# Shaping a minibinder against a Loccivirinae hydrolase

Let's begin with an aspartate. It sits in a loop just past a helix, a lone negative charge in a site fringed with lysines. It belongs to our target, a hydrolase from Loccivirinae, or possibly one domain of it.

Here is the target: MHKKTAAIGTLLASMTMVVGISTNAEAATIRSKAYSVAKAQLGDRYCGGNKKSCGGSVGPNSFDCSGLVQYSYKKAGKYVPRTTQSQFKASKDITVNQRQLGDVIYFSHKGTRDHFHVGIYAGSGYMIHANAGSYYGKKVIKEKISSYWGKNYNADYRRLG

And here is our starting binder, 86 residues long: QQSFAGVSPADLRRDLAVARRVLERFRRIRRRLRARGLSDEEAQRQAARRAGISEDELERLVALESGDLRFYRASPRFRRRLRRLQ

In silico complex, binder last:
Amino acid sequence: MHKKTAAIGTLLASMTMVVGISTNAEAATIRSKAYSVAKAQLGDRYCGGNKKSCGGSVGPNSFDCSGLVQYSYKKAGKYVPRTTQSQFKASKDITVNQRQLGDVIYFSHKGTRDHFHVGIYAGSGYMIHANAGSYYGKKVIKEKISSYWGKNYNADYRRLG
Amino acid sequence: QQSFAGVSPADLRRDLAVARRVLERFRRIRRRLRARGLSDEEAQRQAARRAGISEDELERLVALESGDLRFYRASPRFRRRLRRLQ
Repeated sequence: MHKKTAAIGTLLASMTMVVGISTNAEAATIRSKAYSVAKAQLGDRYCGGNKKSCGGSVGPNSFDCSGLVQYSYKKAGKYVPRTTQSQFKASKDITVNQRQLGDVIYFSHKGTRDHFHVGIYAGSGYMIHANAGSYYGKKVIKEKISSYWGKNYNADYRRLG
Repeated sequence: QQSFAGVSPADLRRDLAVARRVLERFRRIRRRLRARGLSDEEAQRQAARRAGISEDELERLVALESGDLRFYRASPRFRRRLRRLQ
């Protein structure tokens, strides 16, 4: 009789401590999962404007830039907003040195705050992004940030999870 | 222009065609596996395996198909591999 009550009480106390300790680990797990989901989309078609003719912009088989971020985080268990601008507003600023797999990079034209593109940080100065540009094919690719995007646009490193 | 004269425009066209065919097969398999309920990561692993490529080769093939030729130009081993993927 008392053993069942004591066991339930002990379990609840243990769950409370695990939850308190795991908040930072849970956030890191969400970012890591979002990265692995984005990596699993390599080669998928770019599709702007959520058009049925190219399969839609928010997955599972085609994406625009912010749609890839939303899909990847949704699969990791976290809602993020649909548009690049709303995602940026909902994100936290981080430094380049603080970036981790699954963090995001928002791009704007130099001298502006018109965040028009986003990629998911893939380590070693790379990002995975749904590329709409004509110089590389319109698809989800892994690209070194400094080779074009970081050279030509402002790059804001942000954290969603 | 070339470190060893190993890559002509005709070679590049042929290698791009191979990469595109293998990736089309891979994407078709991955789509079917996702429709059957596999996670995105598991569908990718199984689709790569069934298409006869590793996940590292998948990254290299996607880069090549997209027009990023840096690894392709730097790796004769990868170029020889493409010839076997016919």

That aspartate is the target's Asp44, and the binder's first helix meets it with Arg30 and Arg34. The second helix lies against the target's own helices, while the third reaches across to its strands.

Every structure here is computed, and every verdict on binding comes from a prediction, not a measurement. Each mutant is built on the working design, the best so far, and compared with it.

## Around the target's Lys139 and Tyr136

We start with E65K, and the mutant is predicted to bind far more weakly. The binder's Glu65, on helix 3, forms a salt bridge with the target's Lys139. Lysine puts like charges face to face, which plausibly explains why no reliable pose emerges.

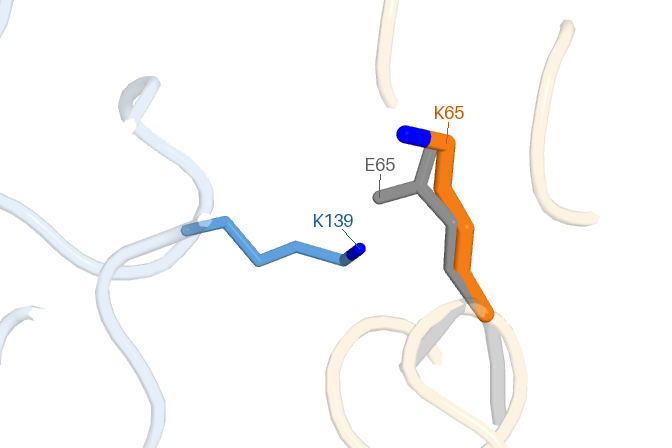
E65K beside the target's Lys139, with the old side chain gray, the new one orange and target residues blue. Dashes in these pictures mark polar contacts in a single prediction; the text follows the consensus of the predictions, so the two can differ.

R50E/S66T appears highly detrimental to predicted binding, and leaves the pose uncertain. The binder's Arg50, on helix 2, has no lasting contact, but its Ser66 hydrogen-bonds backbone to backbone with the target's Gly137. Branched threonine may disturb that close approach, though either edit could be responsible.

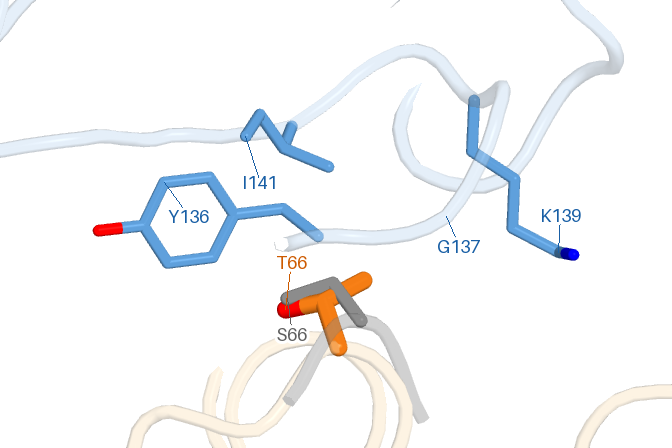
S66T near the target's Tyr136, Gly137, Lys139 and Ile141.

With D68N/R70E, the modelled complex is likely tighter. The binder's loop residue 68 rests against the target's Tyr136 before and after. On helix 4, Arg70 grazes the target's Ser147, whereas Glu70 finds no steady partner. The binder's Ser66 also settles against the target's Lys139. These contacts don't single out a cause, and we carry both edits forward.

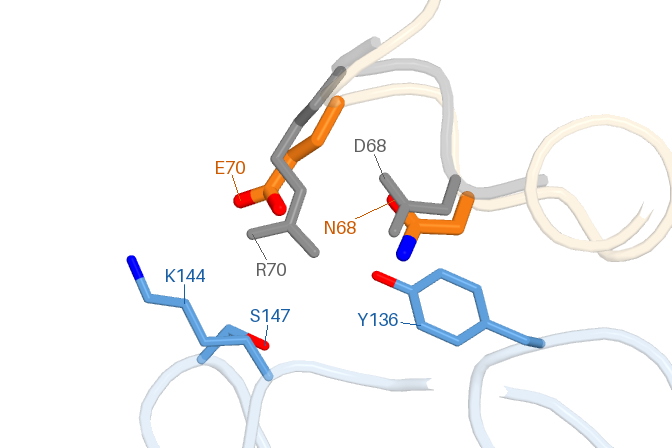
D68N/R70E with the target's Tyr136, Lys144 and Ser147.

The E41F/E65M mutant performs far worse in prediction. Both edits trade a charge for a hydrophobic side chain. The binder's Glu41, on helix 2, gives up the target's Lys33 and Ser36, and phenylalanine only brushes Ala40. Methionine hardly reaches the target's Lys139, and binder residues 66 and 68 lose their contacts too.

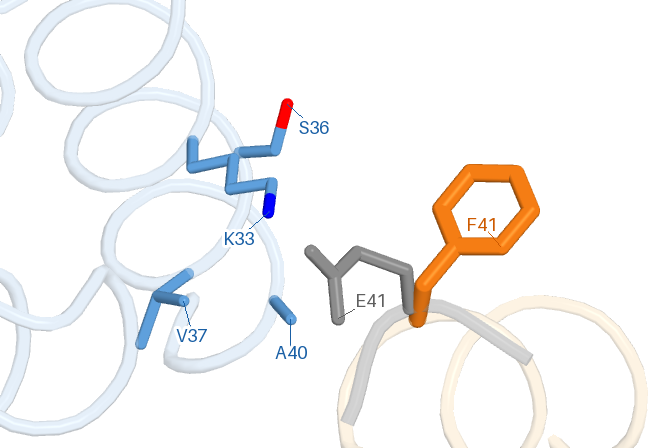
E41F among the target's Lys33, Ser36, Val37 and Ala40.

Now we change the binder by R30N/D40F, and severe impairment is predicted, with no trustworthy pose. The binder's Arg30 pairs with the target's Asp44 and bonds to the Ala40 backbone. Its Asp40 hydrogen-bonds to the target's Gln41 and Tyr71. Asparagine is short and neutral, and phenylalanine lacks polar groups, so both sets of bonds probably suffer.

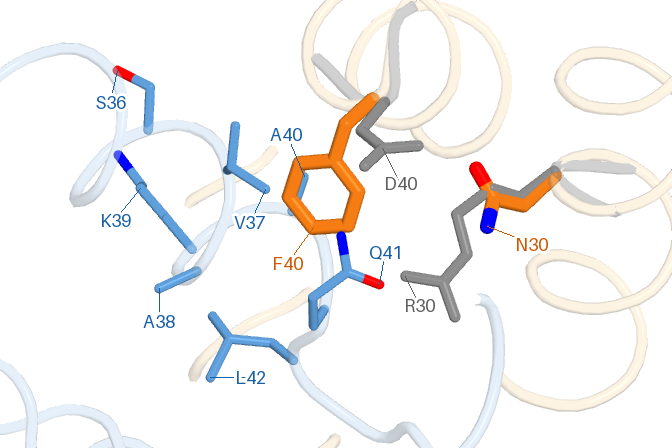
R30N/D40F laid onto the earlier pose, along the target's Ser36 through Leu42.

So, E24R/E65W versus the working design: the mutant is expected to bind tighter. Binder position 24, on helix 1, has no persistent contact either way. Trp65 replaces the salt bridge to the target's Lys139 with packing, and a broad ring can suit lysine's long chain. That is a tempting explanation, but the edits come together, and both stay.

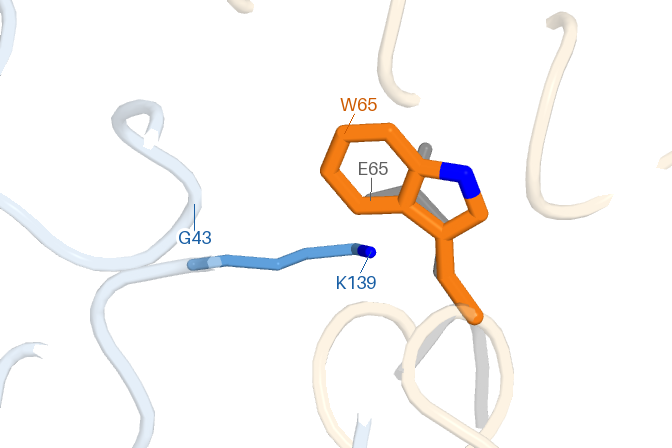
E65W beside the target's Gly43 and Lys139.

S66M appears very harmful to predicted binding, and no dependable pose remains. Methionine still has the backbone atoms that bond to the target's Gly137. I infer that, as perhaps with threonine, a side chain larger than serine hinders their approach.

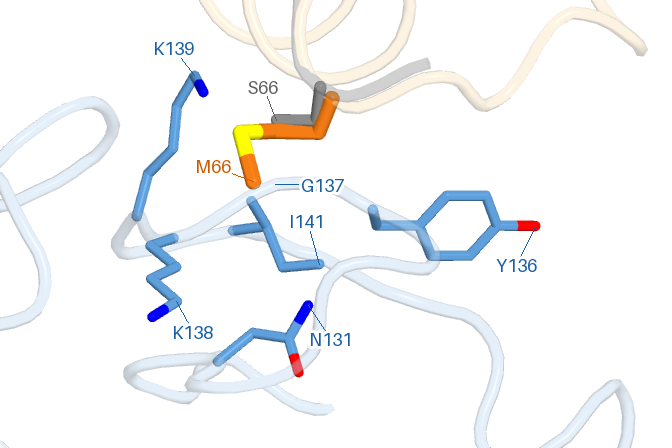
S66M laid onto the earlier pose, near the target's Tyr136 through Lys139.

The computed complex bearing N68D/L69V is likely much looser, its pose unresolved. The binder's Asn68 lies against the target's Tyr136, while its Leu69 has no stable contact. Aspartate made that same contact originally, and valine is a poorer helix former, but the contacts can't explain so large a drop.

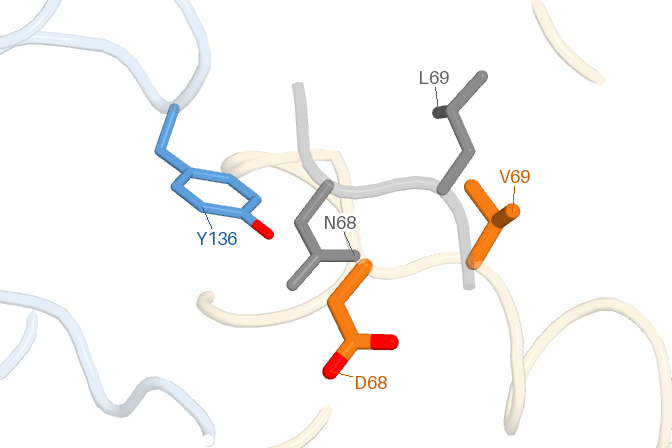
N68D/L69V beside the target's Tyr136.

## Along the target's helix and the Gly43 loop

R34W/Q44L performs far worse in the model, which cannot place it reliably. The binder's Arg34 bonds to the target's Gln41, Asn61 and Asp44, and to backbone at Ala40 and Pro60. Its Gln44 bonds to the target's Lys39 backbone and leans on Ala40. Bulky tryptophan and nonpolar leucine seem ill suited to such polar work.

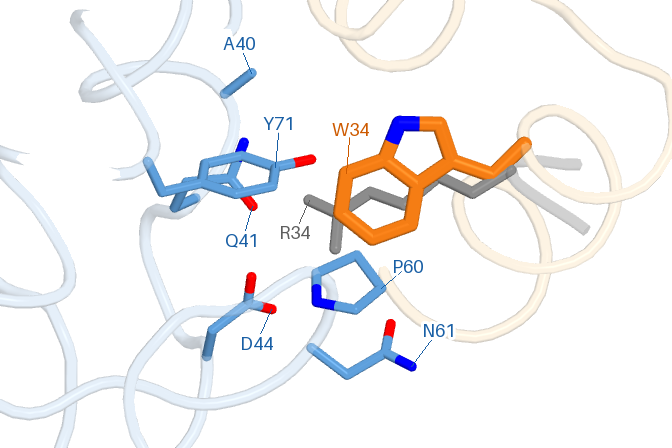
R34W among the target's Gln41, Asp44, Pro60 and Asn61.

We make E41Y, and what follows is a steep predicted impairment, without a credible pose. Tyrosine cannot reproduce the salt bridge from the binder's Glu41 to the target's Lys33, and may crowd Ser36. This echoes the phenylalanine mutant, now with the position isolated.

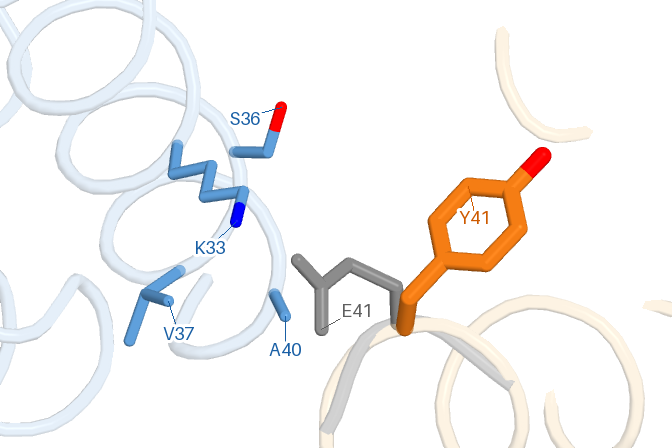
E41Y among the target's Lys33, Ser36, Val37 and Ala40.

Next is R27M, computed to bind much more weakly, with its placement in doubt. The binder's Arg27, on helix 1, hydrogen-bonds to the backbone of the target's Gly43. Methionine keeps much of the length but loses the donors and the charge, so reach alone seems insufficient.

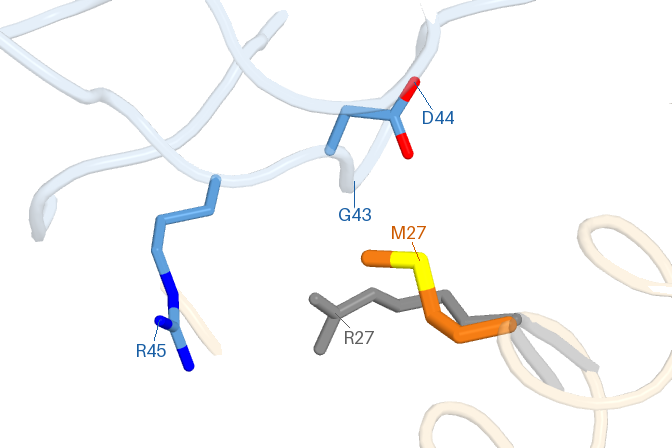
R27M laid onto the earlier pose, beside the target's Gly43, Asp44 and Arg45.

Q44E appears strongly detrimental to modelled binding, and the pose becomes unreliable. The shape hardly changes. But the binder's Gln44 can donate a hydrogen bond to the target's Lys39 backbone, and glutamate, like leucine, cannot. It probably presents a negative charge to a carbonyl oxygen.

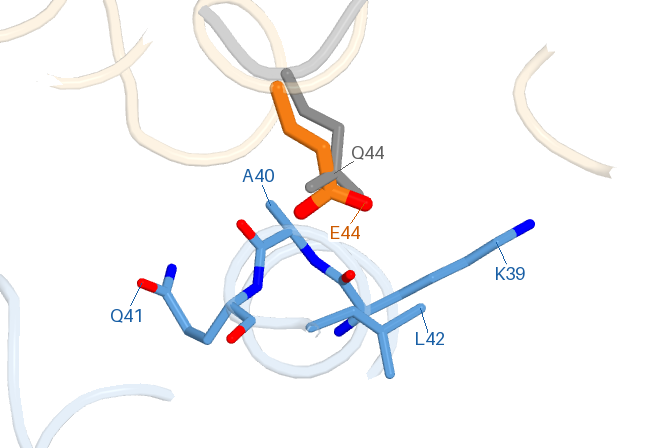
Q44E laid onto the earlier pose, near the target's Lys39 through Leu42.

With R30I/W65Y, the predicted complex is likely far looser, and no firm pose is found. Isoleucine cannot supply the bonds from the binder's Arg30 to the target's Asp44 and the backbone of Ala40 and Leu42. Tyrosine offers the target's Lys139 a smaller ring. We can't apportion the loss.

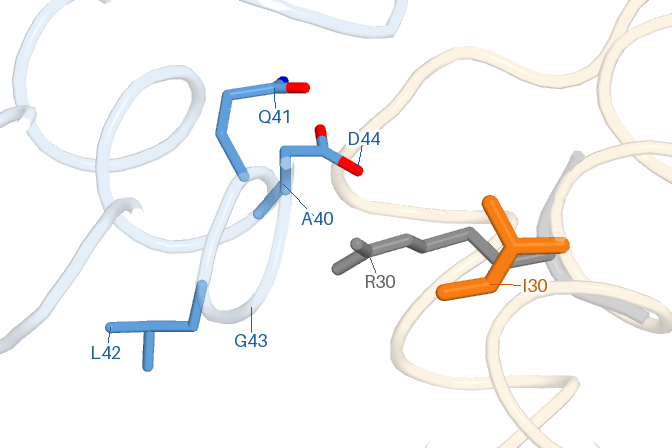
R30I laid onto the earlier pose, along the target's Ala40 through Asp44.

The R34T/V62L mutant performs much worse in prediction, with no convincing pose. Threonine is presumably too short for the polar partners of the binder's Arg34. On helix 3, the binder's Val62 nestles against the target's Gly43 and Ile141, where leucine might not fit.

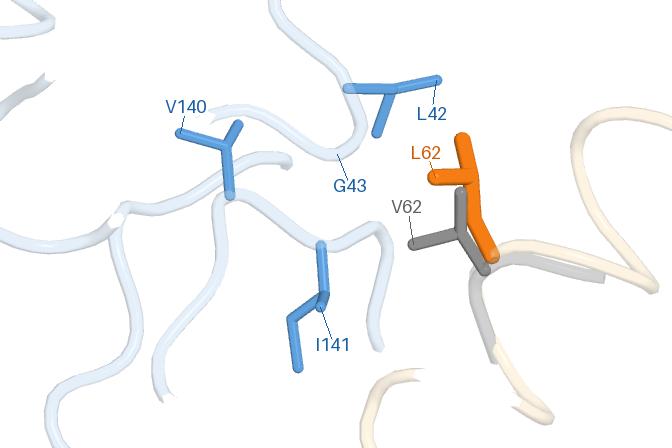
V62L among the target's Leu42, Gly43, Val140 and Ile141.

R30S/V62F brings a large predicted impairment, again without a settled pose. Serine removes the charge facing the target's Asp44, and phenylalanine adds still more bulk by the target's Gly43 and Ile141. Either could be enough.

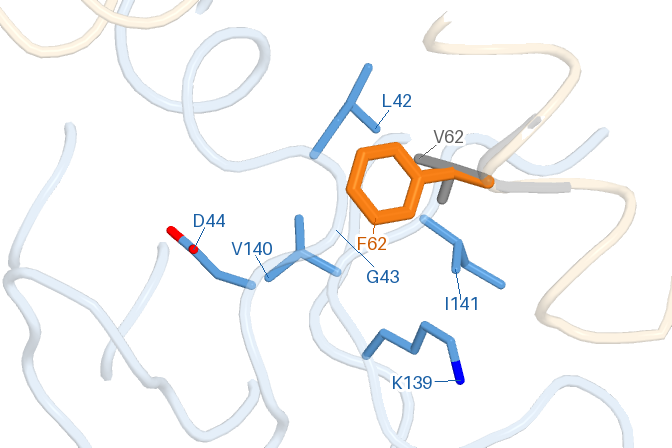
V62F laid onto the earlier pose, near the target's Leu42, Gly43 and Ile141.

## At the target's Pro60 and Asn61

So, R34K versus the working design: the mutant is predicted to bind tighter. The binder's Lys34 gives up the target's Asp44 and Ala40, keeps its bonds to Gln41, Asn61 and the Pro60 backbone, and now packs against Pro60. The binder's Arg30 gains contact with the target's Gln41, and its Asp40 pairs with the target's Lys75. A slimmer donor may let these neighbours settle. We keep this edit.

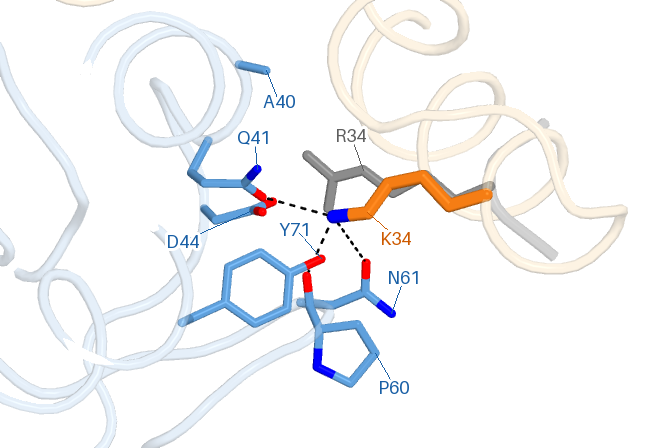
R34K among the target's Gln41, Asp44, Pro60 and Asn61.

R31E appears highly detrimental to predicted binding. The binder's Arg31, on helix 1, rests on the target's Asn61, and glutamate loses that contact. The pose shifts, separating the binder's Lys34 from the target's Asn61, Glu41 from the target's Ser36, and Ser66 from the target's Gly137. Arg31 may therefore help position the whole binder.

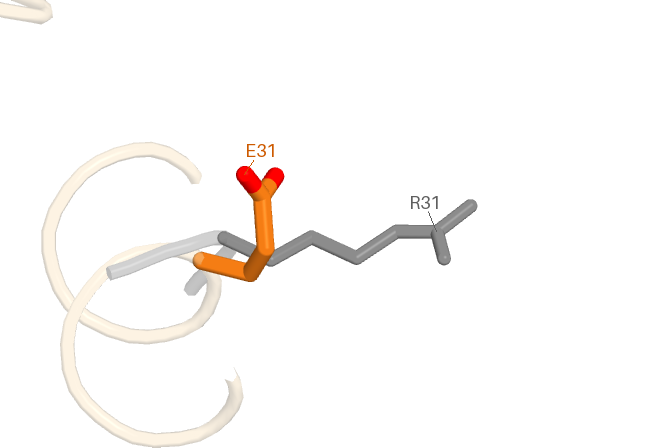
R31E, with the old binder laid onto the new pose and no target residue near enough to draw.

## What this target wants

The best design carries E24R/R34K/E65W/D68N/R70E. It is predicted to bind far better than the start, with a confidently modelled interface.

Here is its sequence: QQSFAGVSPADLRRDLAVARRVLRRFRRIRRRLKARGLSDEEAQRQAARRAGISEDELERLVALWSGNLEFYRASPRFRRRLRRLQ

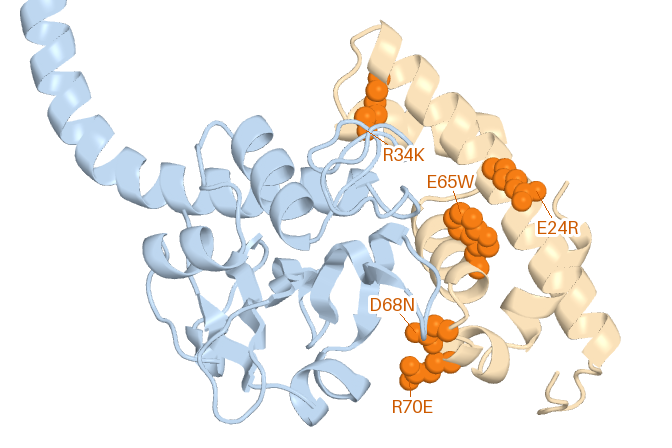
The final complex, with the target pale blue, the binder pale orange and side chains that differ from the start as orange spheres.

On the binder's first helix, the predictions favor long, positive side chains: Arg27 at the target's Gly43, Arg30 at Asp44, Arg31 at Asn61, and Lys34 among Gln41, Pro60 and Asn61. On the second, they favor a neutral donor, Gln44, for the target's Lys39 backbone.

The target's lysines mostly take acids. In the final model, the binder's Asp40 meets Lys75, Glu41 meets Lys33, Glu59 meets Lys39 and Lys142, and Glu70 now reaches Lys144. The target's Lys139 instead accommodates the binder's Trp65. Nearby, the binder keeps Val62 and Ser66 compact, and lays Asn68 against the target's Tyr136.

The clearest predicted warnings come from single edits to the binder: avoid lysine at 65, methionine at 27 or 66, tyrosine at 41, and glutamate at 31 or 44. The evidence at 30, 40 and 62 comes only from paired edits, so hold it more loosely. Overall, the predictions favor preserving the bonds to the target's backbone, with side chains sized to let those bonds form.